Target, a RICIN domain-containing protein from Clostridium perfringens: MFLNKNEKNQEWLFKYHPSKDAYTIASVYDPRIVLALNVLGDPENVVVSSFAGNIIEQFWKLEQNPDGYFIIKSAKNENLVIDIQRNDPSNENNIKVYQRKYSNNSNQKFKFSK

Starting antibody Fv, with heavy and light chains each numbered sequentially: VH: DVQLQESGPGLVKPSQSLSLTCSVTGYSLPGWYQDNWIRQFPGNKLEWMGYILDNGSISYNPSLKNRVSITRDTSKNQFFLKLNSVTAEDTARYYCTRIEGLEDYWGQGTLVTVSA VL: DIVMTQSQKFMSTSVGDRVSITCKASQNINDHLAWYQQKPGQSPKLLIYSASTRYTGVPDRFTGSGSGTDFTLTINNMKSEDLADYFCQQLKSRPRTFGAGTKLELK

The site comprises a target loop from Asn38 to Glu44, strand residues Ile33 and Val47 to Ser50, and neighbours including Ile55, Glu57 and Lys76. In the starting design, the first running best, target Leu40 lies among heavy Ile99 and light Leu46, Tyr49 and Leu91, while target Asp42 meets polar groups from both chains. All structures and binding effects described here are computed, not measured.

## Variant 1: light Lys92

With arginine in place of light Lys92, predicted binding is weaker than for the running best. This CDR-L3 lysine has no persistent target contact, and the variant cannot be placed reliably, so contacts do not explain the loss.

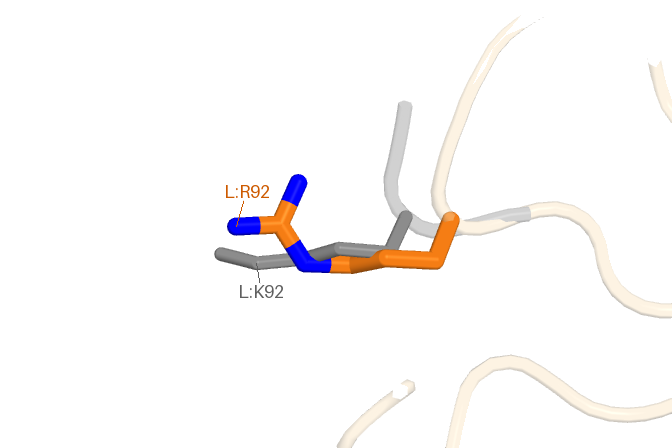
Arginine in place of light Lys92, with no target residue near enough to draw; close-ups show old side chains gray, new ones orange and target residues blue. Dashes in these pictures mark polar contacts in a single prediction; some don't hold up in repeat predictions, and the text doesn't count them.

## Variant 2: light Asp31

If tyrosine is put in place of light Asp31, the antibody is expected to bind worse. The CDR-L1 aspartate forms a salt bridge with target Lys76. The variant's pose is uncertain, but a neutral ring cannot supply that charge pairing, which probably accounts for the decline.

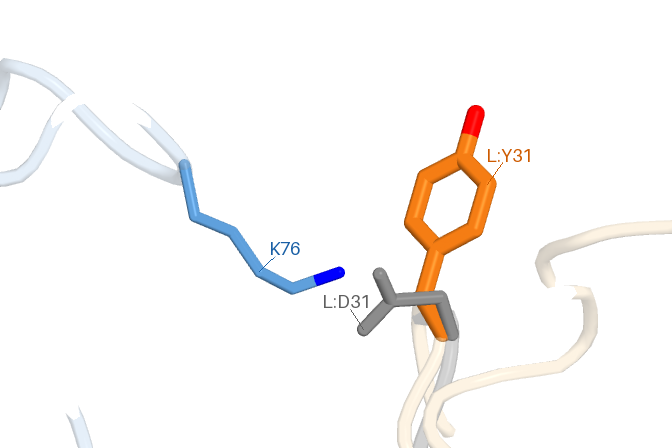
Tyrosine in place of light Asp31, overlaid on the earlier pose, with target Lys76.

## Variant 3: light Arg94

Modelled binding with serine in place of light Arg94 falls far behind that of the running best. From CDR-L3, arginine both lies against target Asp42 and forms a salt bridge with it. No dependable pose emerges for serine, which presumably lacks the reach and charge to do either.

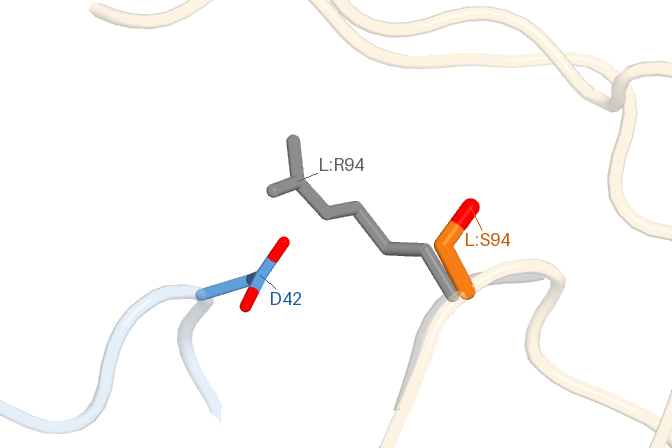
Serine in place of light Arg94, overlaid on the earlier pose, with target Asp42.

## Variant 4: heavy Pro30

Arginine in place of heavy Pro30 gives a large loss in predicted affinity. The proline only grazes target Val48 and Glu92, and the variant has no trustworthy placement. Because proline restricts the backbone, its value may lie in shaping CDR-H1.

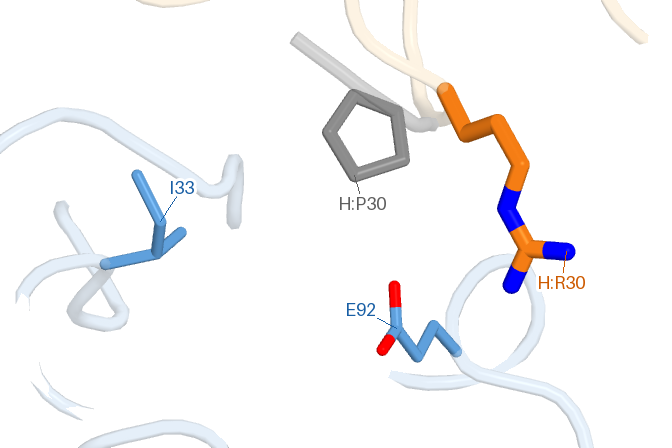
Arginine in place of heavy Pro30, with target Ile33 and Glu92.

## Variant 5: light Ser50

With threonine in place of light Ser50, computed binding is much weaker. This CDR-L2 serine hydrogen-bonds to target Glu57. Threonine keeps the hydroxyl but branches close to the backbone, which may fit poorly here, although the pose is too uncertain to confirm this.

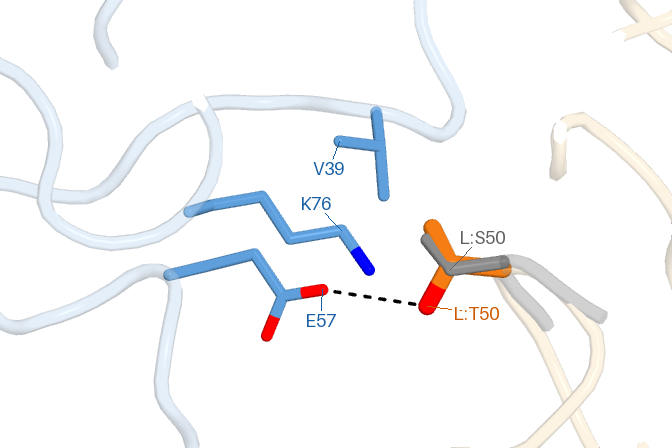
Threonine in place of light Ser50, with target Val39, Glu57 and Lys76.

## Variant 6: heavy Gly31

If tyrosine stands in place of heavy Gly31, the antibody is predicted to bind worse. The CDR-H1 glycine makes only marginal contact with target Asn93. The variant's position is unresolved; a large phenolic ring may be hard to accommodate in this arrangement.

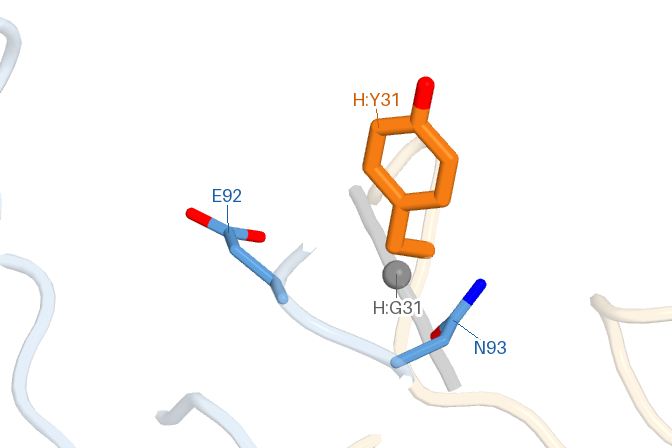
Tyrosine in place of heavy Gly31, with target Glu92 and Asn93.

## Variant 7: heavy Trp32

Predicted binding with histidine in place of heavy Trp32 trails that of the running best by a wide margin. The CDR-H1 indole rests against target Asn38, Gly41 and Val47. Histidine yields no reliable pose, and its smaller, more polar ring probably covers this surface poorly.

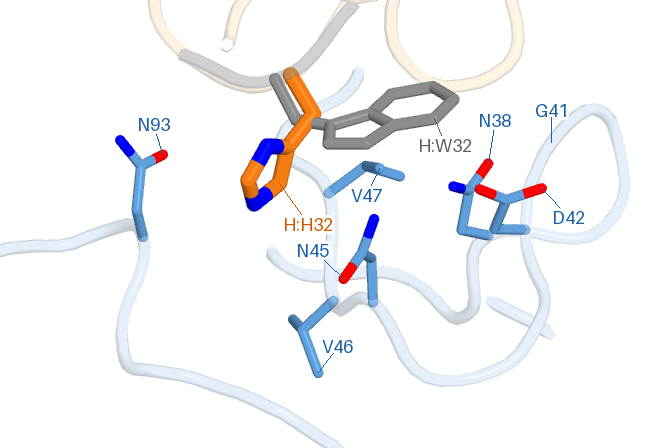
Histidine in place of heavy Trp32, with target residues including Asn38, Gly41 and Val47.

## Variant 8: heavy Leu102

Glycine in place of heavy Leu102 brings a steep drop in predicted affinity. The leucine contacts target Ala36, whereas the variant cannot be positioned with confidence. Removing the side chain likely sacrifices nonpolar packing and may loosen CDR-H3.

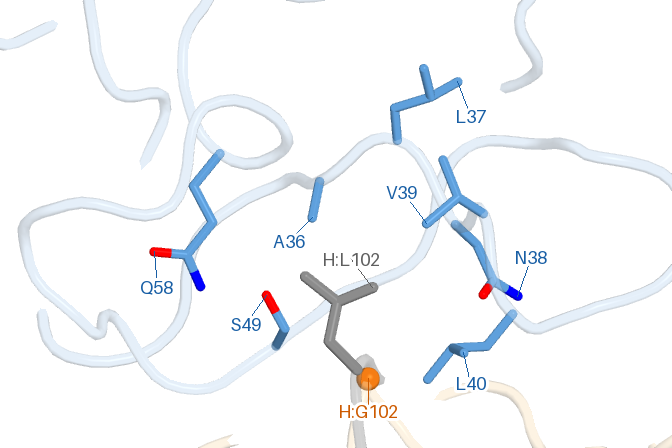
Glycine in place of heavy Leu102, overlaid on the earlier pose, with target residues including Ala36, Val39 and Leu40.

## Variant 9: heavy Glu103

With glutamine in place of heavy Glu103, predicted binding is much stronger. Both CDR-H3 residues merely brush target Leu40, although heavy Trp32 gains contact with target Asn45. Local contacts explain little; removing a negative charge near a hydrophobic side chain, at a site that also carries acidic residues, may be what helps. This variant becomes the running best.

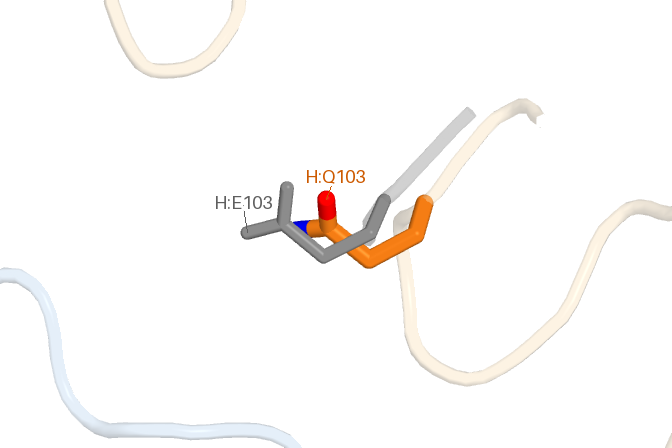
Glutamine in place of heavy Glu103, with no target residue near enough to draw.

## Variant 10: light Arg96

If lysine is put in place of light Arg96, the antibody is expected to bind better. The CDR-L3 arginine hydrogen-bonds to the backbone of target Leu40 and Gly41 and lies against Asp42. Lysine keeps the Gly41 bond, gives up the Leu40 bond and forms a salt bridge with Asp42.

The pose also shifts. Heavy Leu29 moves from target Val48 to target Ser50, heavy Pro30 meets target Ile33, and heavy Trp32 loses target Asn45 but gains a backbone-to-backbone hydrogen bond with target Val48. Heavy Gln34 loses its bond to the target Asp42 backbone. The new charge pair and reseated CDR-H1 plausibly outweigh these losses. The running best now carries heavy Gln103 and light Lys96.

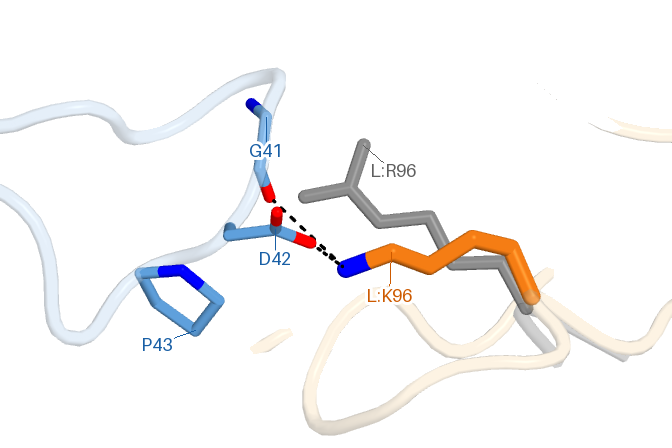
Lysine in place of light Arg96, with the old binder overlaid on the new pose and target Gly41, Asp42 and Pro43.

## Variant 11: light Tyr49

Computed binding with aspartate in place of light Tyr49 falls far short of the running best. This framework tyrosine covers target Val39 and Leu40. The variant has no convincing pose, and a short, charged side chain is probably a poor partner for these hydrophobic residues.

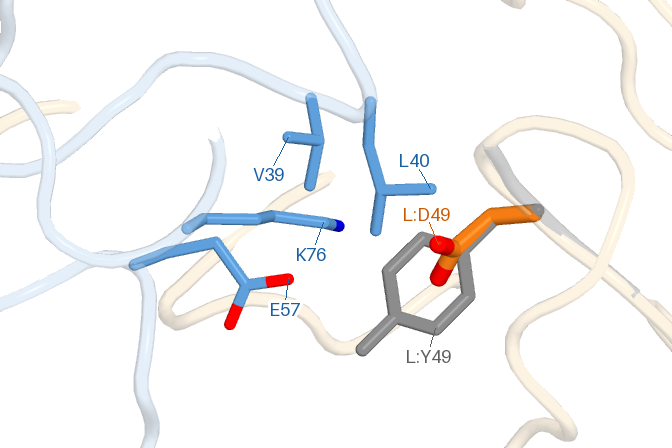
Aspartate in place of light Tyr49, overlaid on the earlier pose, with target Val39, Leu40, Glu57 and Lys76.

## Variant 12: light Ser50

Glutamate in place of light Ser50 leaves predicted affinity about level. In the current pose, serine hydrogen-bonds to target Lys76; glutamate forms a salt bridge with that lysine and contacts target Val39. The cost of stripping water from the charges may cancel the benefit. Given the earlier threonine result, branching near the backbone may matter more than length, though the poses differ. Serine is retained.

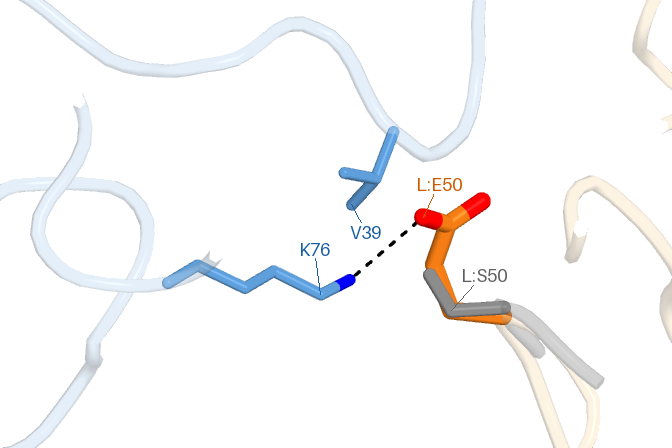
Glutamate in place of light Ser50, with target Val39 and Lys76.

## Variant 13: heavy Leu102

With valine in place of heavy Leu102, modelled binding is about the same as for the running best. Leucine now sits against target Leu40 and Ile55, while valine only skims these and Val39. Taken with the glycine result, this suggests that a nonpolar side chain matters more than its exact reach. Leucine stays.

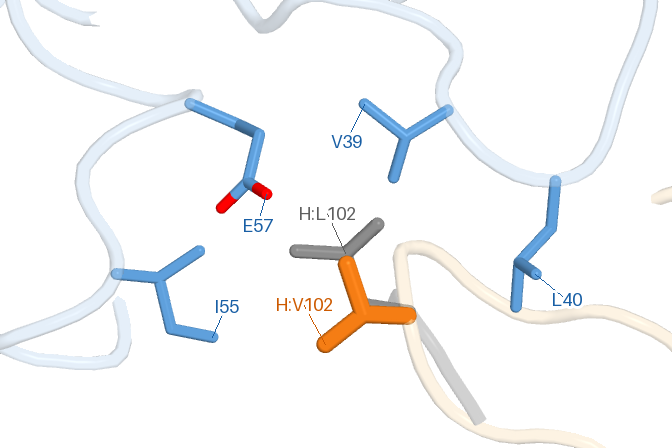
Valine in place of heavy Leu102, with target Val39, Leu40, Ile55 and Glu57.

## Variant 14: heavy Gly31

If isoleucine is put in place of heavy Gly31, the antibody is predicted to bind about equally well. Glycine scarcely reaches target Ile33 and Val48; isoleucine packs against both and Ser49. Heavy Leu29 trades target Ser50 for Arg32, heavy Trp32 trades packing on target Gly41 for Val48, and heavy Leu102 gains target Gln58. The gains and losses appear to balance, and glycine is kept.

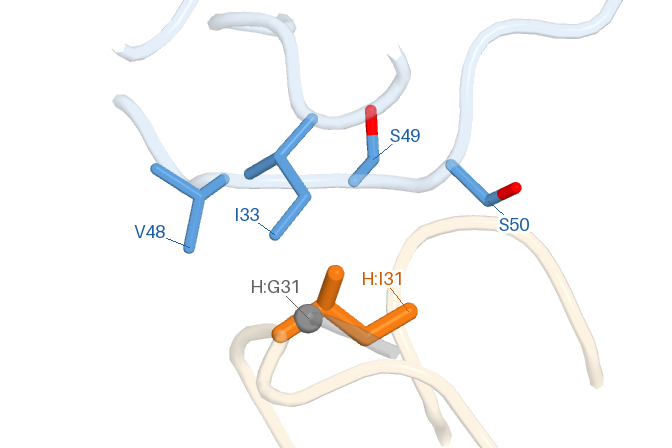
Isoleucine in place of heavy Gly31, with target Ile33, Val48, Ser49 and Ser50.

## Variant 15: heavy Gly31

Predicted binding with aspartate in place of heavy Gly31 trails that of the running best. Aspartate makes no lasting contact, and the pose shifts: heavy Leu29, Pro30 and Trp32 lose packing against target Ser50, Ile33 and Asn38, respectively. The patch formed by target Ile33 and Val48 seems to tolerate an aliphatic group but not a carboxylate.

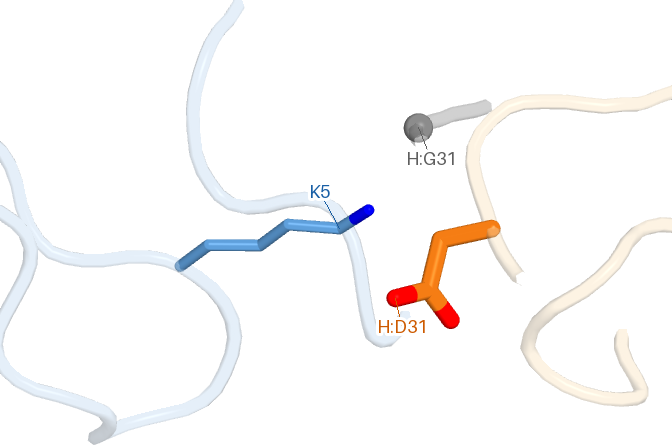
Aspartate in place of heavy Gly31, with the old binder overlaid on the new pose and target Lys5.

## Variant 16: light His32

Phenylalanine in place of light His32 gives a loss in predicted affinity. Both CDR-L1 rings rest on target Pro43, but heavy Trp32 loses contact with target Gly41. The larger, nonpolar ring may disturb how the target loop sits, although the contacts do not settle the cause.

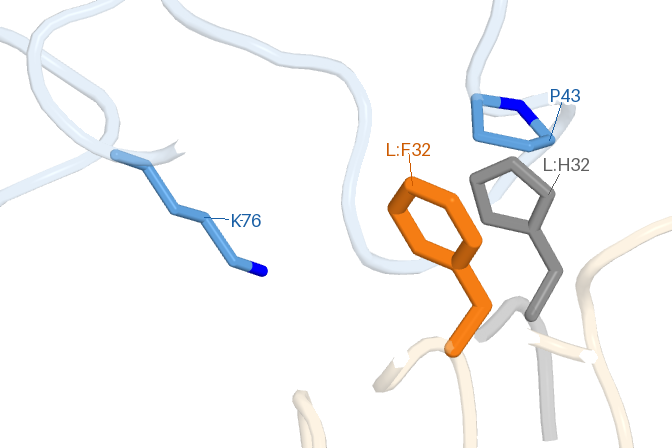
Phenylalanine in place of light His32, with target Pro43 and Lys76.

## Final design and site preferences

The overall best is variant 10, with glutamine in place of heavy Glu103 and lysine in place of light Arg96. It is predicted to bind far better than the starting design, and its interface is modelled with moderate confidence.

Final sequence: VH: DVQLQESGPGLVKPSQSLSLTCSVTGYSLPGWYQDNWIRQFPGNKLEWMGYILDNGSISYNPSLKNRVSITRDTSKNQFFLKLNSVTAEDTARYYCTRIEGLQDYWGQGTLVTVSA VL: DIVMTQSQKFMSTSVGDRVSITCKASQNINDHLAWYQQKPGQSPKLLIYSASTRYTGVPDRFTGSGSGTDFTLTINNMKSEDLADYFCQQLKSRPKTFGAGTKLELK

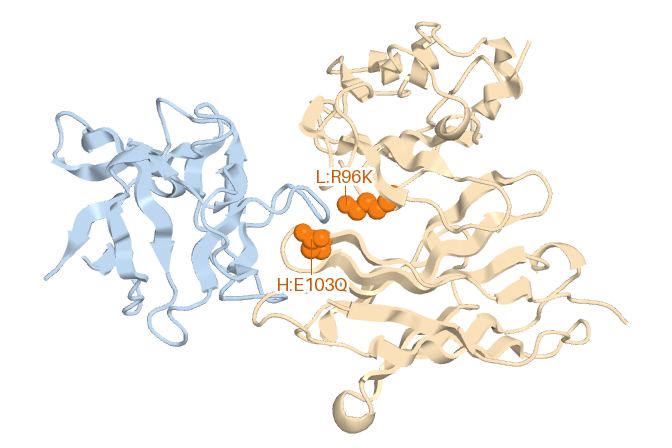
The final complex, with the target pale blue, the binder pale orange and side chains that differ from the start as orange spheres.

The predictions favor a hydrophobic enclosure for target Val39 and Leu40, built from light Tyr49, Leu46 and Leu91, heavy Ile99, and leucine or valine at heavy 102, with neutral glutamine at heavy 103. Target Asp42 is best matched by positive charges at light Arg94 and Lys96, alongside a hydrogen bond from heavy Tyr51. In CDR-H1, the models prefer proline at heavy 30, glycine or isoleucine at 31, and the broad ring of tryptophan at 32. They favor histidine at light 32 against target Pro43, and serine or glutamate at light 50 facing target Lys76.

They disfavor acidic residues at light 49 and heavy 31 and 103, markedly smaller side chains at light 94 and heavy 32 and 102, and tyrosine at position 31 of either chain. Even conservative mutations, such as threonine at light 50 or arginine at light 92, can lower predicted affinity, and added contacts do not by themselves raise it.